The target is a TPM domain-containing protein from unclassified Candidatus Omnitrophota.

Target sequence, possibly a single domain of that protein: MKIVRSSEPVLFFSKKEKEKILHAIEAAEGKTSGEIRVHLERKVKDDIMAHAKEVFERMGMAKTERRNGVLIFMGVKSKRFVVIGDQGIHEQVPAGFWDEVVSEMTSCFRRDEFAEGLSRGILKIGEQLAQIFPHEVGDVNELSDGISYS

Starting nanobody, numbered sequentially along the chain: QVQLVESGGGSVQAGGSLRLSCAASGSTLSTYSVGWFRQAPGKEREGVAALYGSSGRTYYANSVKGRFTVSLDNAKNTVYLQMNSLKPEDTALYYCAALKYYSDGRYIALSDGYWGQGTQVTVSA

Nothing here was measured: all structures and effects on binding are computational predictions.

The first candidate puts leucine in place of the binder's Tyr107 and isoleucine in place of Asp112, both in CDR3. Tyr107 rests against the target's Lys53, Phe56, Glu57, Ile84 and Asp86 and hydrogen-bonds to Glu57. Asp112 forms a salt bridge with target Arg80 and hydrogen-bonds to the backbone of Phe81. Predicted affinity falls sharply, and the complex has no reliable pose. Both replacements lack polar side-chain groups, which may matter at either site. The starting design remains the incumbent.

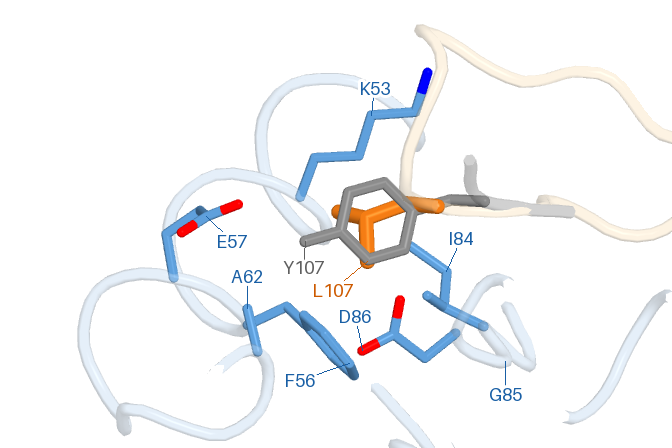
Leucine in place of Tyr107 near target Lys53, Phe56, Glu57 and Ile84, with the old side chain gray, the new one orange and target residues blue. Dashes in these pictures mark polar contacts in a single prediction; only those that persist from model to model count as bonds in the text.

Next come glutamate in place of Lys100, isoleucine in place of Tyr107 and tyrosine in place of Ser111. Lys100 grazes target Met49, while Ser111 lies lightly against Met49, Arg80, Phe81, Val82 and Val102. The calculation strongly disfavors the combination and cannot place it with confidence. Losing the ring at 107 and crowding a large one into 111 are both plausible causes.

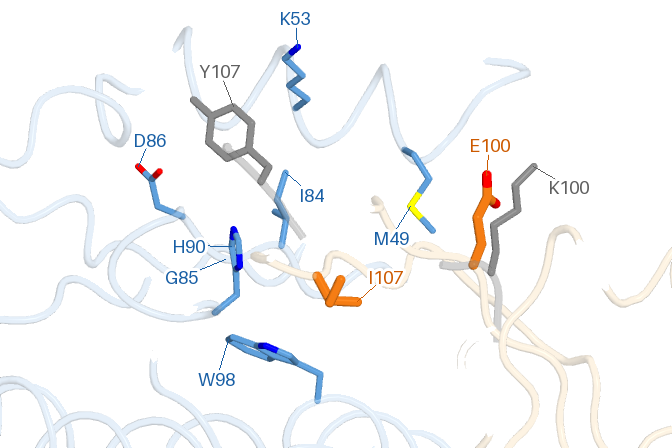
Isoleucine in place of Tyr107 and glutamate in place of Lys100, overlaid on the incumbent's pose near target Met49, Lys53 and Ile84.

Another candidate has aspartate in place of both Ser111 and Gly113, a CDR3 residue that just brushes target Arg80. This is computed to be very unfavorable, with no dependable pose. Three consecutive aspartates may repel one another, and the one at 111 would face largely nonpolar surroundings.

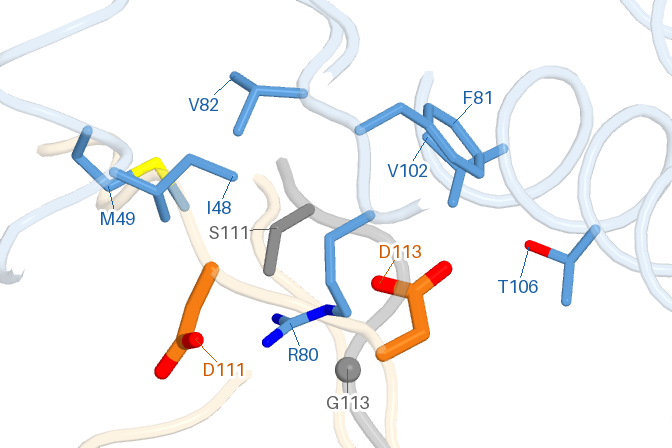
Aspartate in place of Ser111 and Gly113, overlaid on the incumbent's pose near target Arg80, Phe81 and Val82.

Glycine in place of the lightly contacting Ser111 is paired with histidine in place of Asp112, the partner of target Arg80. Predicted affinity is about unchanged, and the incumbent stays. Gly111 skims target Phe81, Val82 and Val102, while His112 packs against Phe81 without aspartate's salt bridge or hydrogen bonds. The bridge therefore seems dispensable in this pairing, perhaps because ring packing compensates.

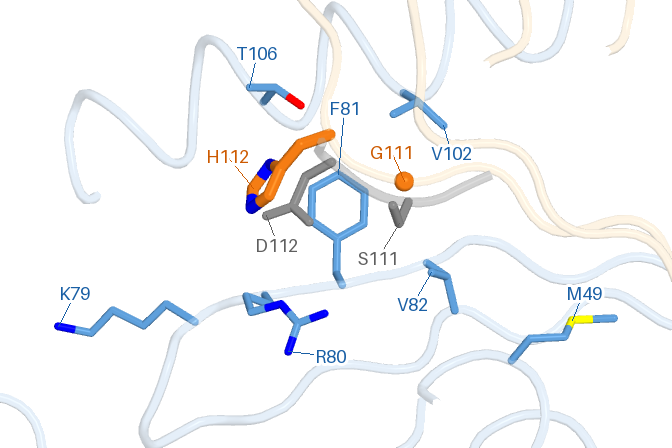
Histidine in place of Asp112 and glycine in place of Ser111, beside target Arg80, Phe81 and Val82.

The following candidate carries glutamine in place of Tyr102, which leans on target Met49 from CDR3, and histidine in place of the extensively packed Tyr107. The pair is disfavored by the calculation, and its placement is uncertain. Both side chains are smaller and more polar than tyrosine, so they may cover the target's nonpolar surface less well.

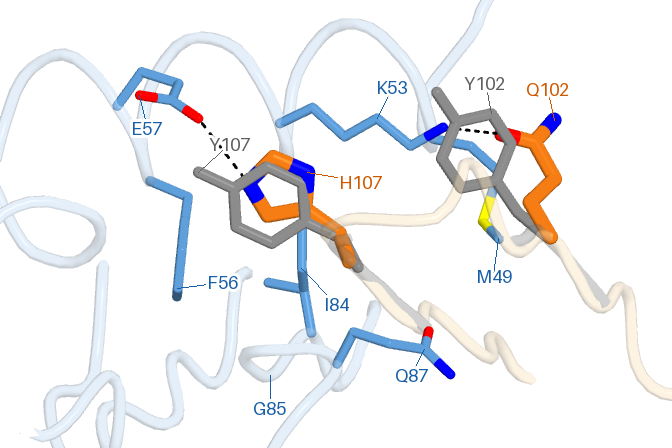
Histidine in place of Tyr107 and glutamine in place of Tyr102, near target Met49, Lys53 and Phe56.

Alanine in place of Tyr59 comes with asparagine in place of Leu110. Tyr59, in CDR2, makes only glancing contact with target Glu100. Leu110, in CDR3, packs against target Trp98, Asp99 and Val102, and its backbone pairs with Val83. Predicted affinity drops steeply, leaving no trustworthy pose. A polar amide in leucine's greasy site is the likelier culprit, though the two mutations are not separated.

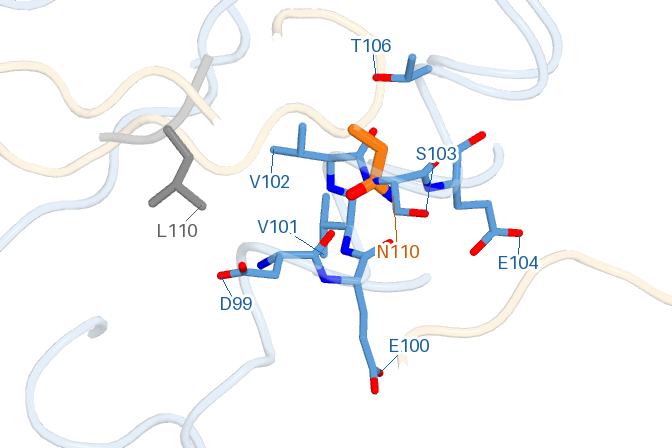
Asparagine in place of Leu110, overlaid on the incumbent's pose near target Asp99 and Val102.

Three CDR3 mutations follow: arginine in place of Lys100, isoleucine in place of Arg106 and glutamine in place of Tyr107. Arg106 forms a salt bridge with target Asp86, hydrogen-bonds to the backbones of Ala62 and Gln87, and lies against the like-charged Arg67. The result is computed to be highly unfavorable, and the binding mode is unresolved. Removing a charged anchor together with the neighboring ring probably strips too much from this stretch.

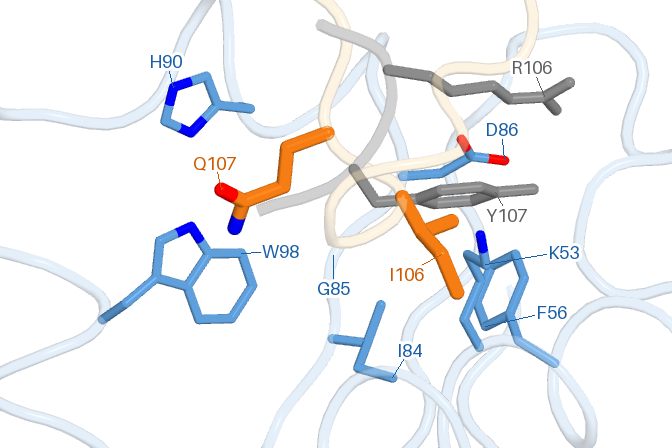
Glutamine in place of Tyr107 and isoleucine in place of Arg106, near target Phe56, Ile84 and Asp86.

The next set is phenylalanine in place of Tyr59, proline in place of Tyr107 and glycine in place of Leu110, altering one marginal contact and two well-packed ones. The calculation heavily disfavors it and settles on no clear pose. Proline restricts the backbone and lacks an amide hydrogen, while glycine offers no side chain, so both the loop's shape and its packing could suffer.

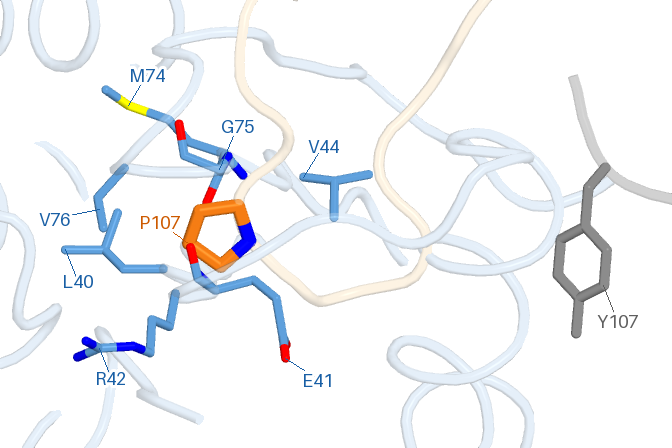
Proline in place of Tyr107, overlaid on the incumbent's pose, with target Leu40, Arg42 and Met74 among the residues drawn.

Tryptophan in place of Tyr59 is then combined with glutamine in place of Asp104 and arginine in place of Leu110. Asp104, in CDR3, forms a salt bridge with target Lys53. Predicted affinity falls a long way, and the model cannot dock the candidate convincingly. The candidate gives up a charge pair and brings a charge toward target Trp98 and Val102, either of which could be costly.

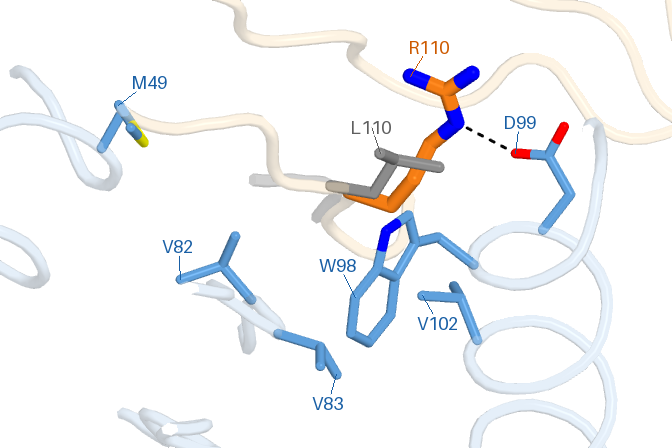
Arginine in place of Leu110, near target Trp98, Asp99 and Val102.

Another candidate has phenylalanine in place of Tyr102, histidine in place of Arg106 and arginine in place of Asp112. The original residues contact target Met49, Asp86 and Arg80, respectively. These mutations are strongly disfavored by the calculation, with no credible pose. Two salt bridges are probably forfeited, and Arg112 would meet a like charge in target Arg80.

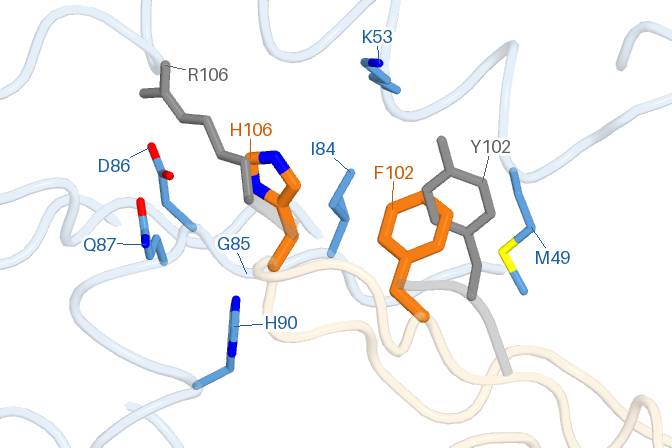
Histidine in place of Arg106 and phenylalanine in place of Tyr102, overlaid on the incumbent's pose near target Met49, Asp86 and Gln87.

Valine in place of Ala109 accompanies glycine in place of Asp112. Ala109 tucks its methyl group against target Met49 and Ile84, while Asp112 holds Arg80 and Phe81. A large fall in predicted affinity follows, and the pose is doubtful. Valine may be too bulky here, or glycine may loosen the loop while offering none of the packing that histidine supplied at 112.

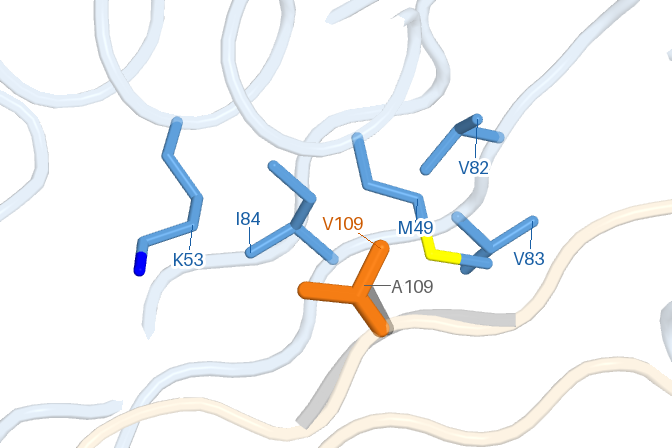
Valine in place of Ala109, near target Met49, Val83 and Ile84.

Next are arginine in place of Leu99 and aspartate in place of Ser103, both in CDR3. The binder's Leu99 packs against the target's Asp99 and Val102, whereas Ser103 has no lasting contact. Predicted affinity rises, and this candidate becomes the incumbent. Arg99 forms a salt bridge with target Asp99 while still touching Val102, and Asp103 hydrogen-bonds to target His90. Elsewhere, the binder's Tyr102 gains packing and a hydrogen bond with target Lys53, and its Tyr52 loses contact with Asp99. Both new residues find complementary polar partners, so either may account for the gain.

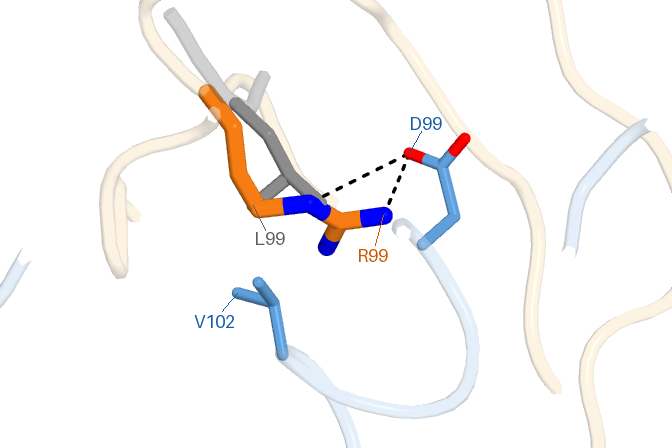
Arginine in place of the binder's Leu99, beside target Asp99 and Val102.

On this incumbent, alanine in place of Arg99 is paired with tryptophan in place of Asp112. These binder residues form salt bridges with target Asp99 and Arg80, respectively. The change is computed to be very unfavorable and yields no convincing pose. Neither bridge can survive, and tryptophan may also be too large beside target Phe81.

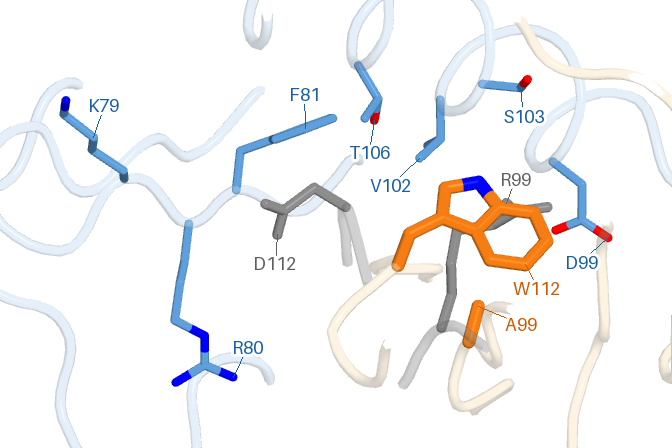
Tryptophan in place of Asp112 and alanine in place of Arg99, near target Arg80, Phe81 and Asp99.

The same two bridging positions now receive lysine in place of Arg99 and isoleucine in place of Asp112. Predicted affinity falls markedly, and the placement is unreliable. Keeping a positive charge at 99 is thus not enough. Isoleucine at 112 also appears in the first candidate, which makes it a suspect, although it is never tested alone.

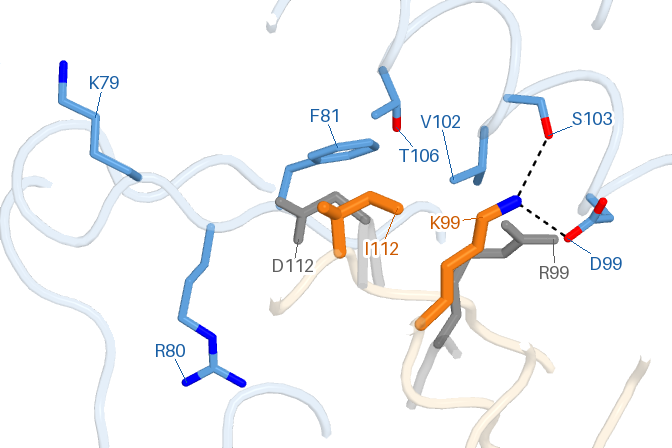
Isoleucine in place of Asp112 and lysine in place of Arg99, near target Arg80, Phe81 and Asp99.

Glycine in place of Lys100 comes with glutamine in place of Tyr101. In the incumbent, Lys100 packs against target Met49, which its CDR3 neighbor Tyr101 only grazes. The calculation favors this candidate, making it the new incumbent, and the pose shifts. Gly100 has no persistent contact, while Gln101 takes over the packing on Met49. The binder's Tyr102 now packs against and hydrogen-bonds to target His90, and Asp103 lies against target Lys53. The Arg99 salt bridge disappears, as does the contact of framework Phe37 with target Ser103, but framework Arg45 escapes the like charge of target Arg110. Glycine's flexibility may let the loop settle differently, though the cause cannot be isolated.

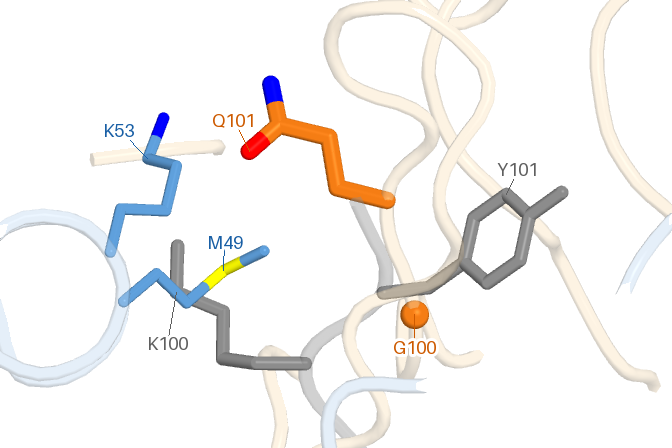
Glutamine in place of Tyr101 and glycine in place of Lys100, near target Met49 and Lys53.

Serine in place of Arg57 is combined with proline in place of Gly113 and phenylalanine in place of Tyr114. Arg57, in CDR2, hydrogen-bonds to the backbone of target Val93 and packs on Ala95, while the two CDR3 residues have no stable target contact. The mutations are computed to be favorable, and the candidate takes over as incumbent. Ser57 only brushes Ala95, Pro113 stays out of steady contact, and Phe114 lightly touches target Ile48 and Met49. The binder's Leu110 gains packing on Ile48 and Arg99 on target Asp99, while Tyr102 loses its hydrogen bond to His90. These contacts do not clearly explain the gain, though proline might stiffen the loop usefully.

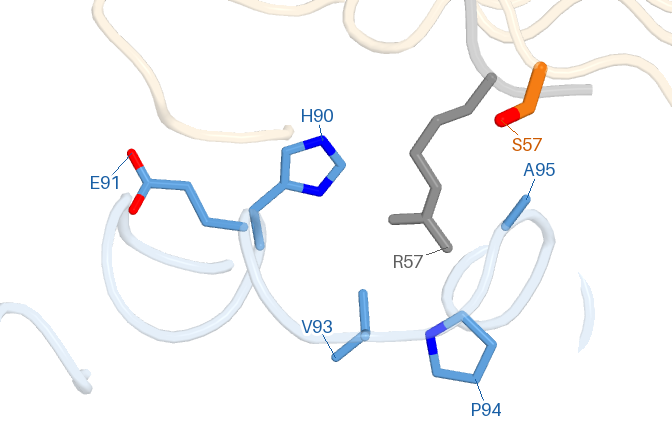
Serine in place of Arg57, near target Val93, Pro94 and Ala95.

This incumbent is the best design overall, with a confidently modelled interface and predicted affinity far above that of the start. It carries Ser57, Arg99, Gly100, Gln101, Asp103, Pro113 and Phe114.

Final sequence: QVQLVESGGGSVQAGGSLRLSCAASGSTLSTYSVGWFRQAPGKEREGVAALYGSSGSTYYANSVKGRFTVSLDNAKNTVYLQMNSLKPEDTALYYCAARGQYDDGRYIALSDPFWGQGTQVTVSA

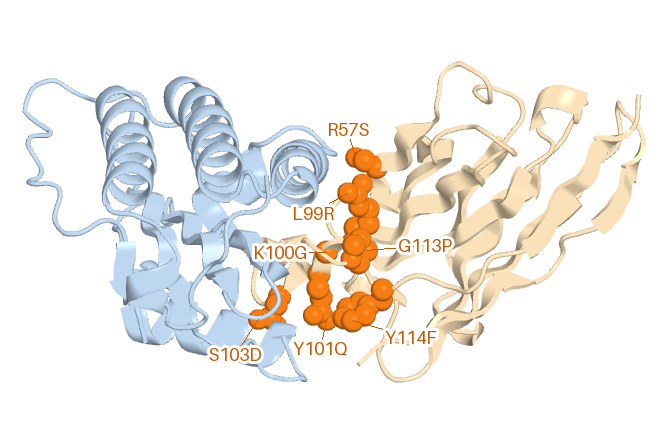
The whole final complex, with the target pale blue, the binder pale orange and side chains that differ from the start as orange spheres.

The predictions favor a CDR3 that pairs backbone to backbone with the target strand at Phe81, Val83 and Gly85. In the final model the binder's Ser111, Ala109 and Tyr107 make these bonds, each one position earlier than at the start, so the early contacts describe only the early pose. Around this strand, the models favor an aromatic ring at 107 against target His90 and Trp98, and aliphatic side chains at 108 and 110 covering Ile48, Met49 and Ile84. The binder's Gln101 adds packing on Met49, and its Tyr102 on His90. Complementary charges flank this core: Asp103 with target Lys53, Arg106 with Glu57, and Asp112 with Arg80, although histidine at 112 is tolerated alongside Gly111. CDR2 contributes Tyr52 against target Ala95 and Gly96, and Ser54 bonded to His90.

The calculations argue against replacing Tyr107, Arg106 or Leu110, against enlarging the small residues at 109 and 111, and against isoleucine, tryptophan, arginine or glycine at 112. Each warning rests on combined mutations, so none is established alone. The favored candidates all leave positions 106 to 112 intact and adjust the residues around them.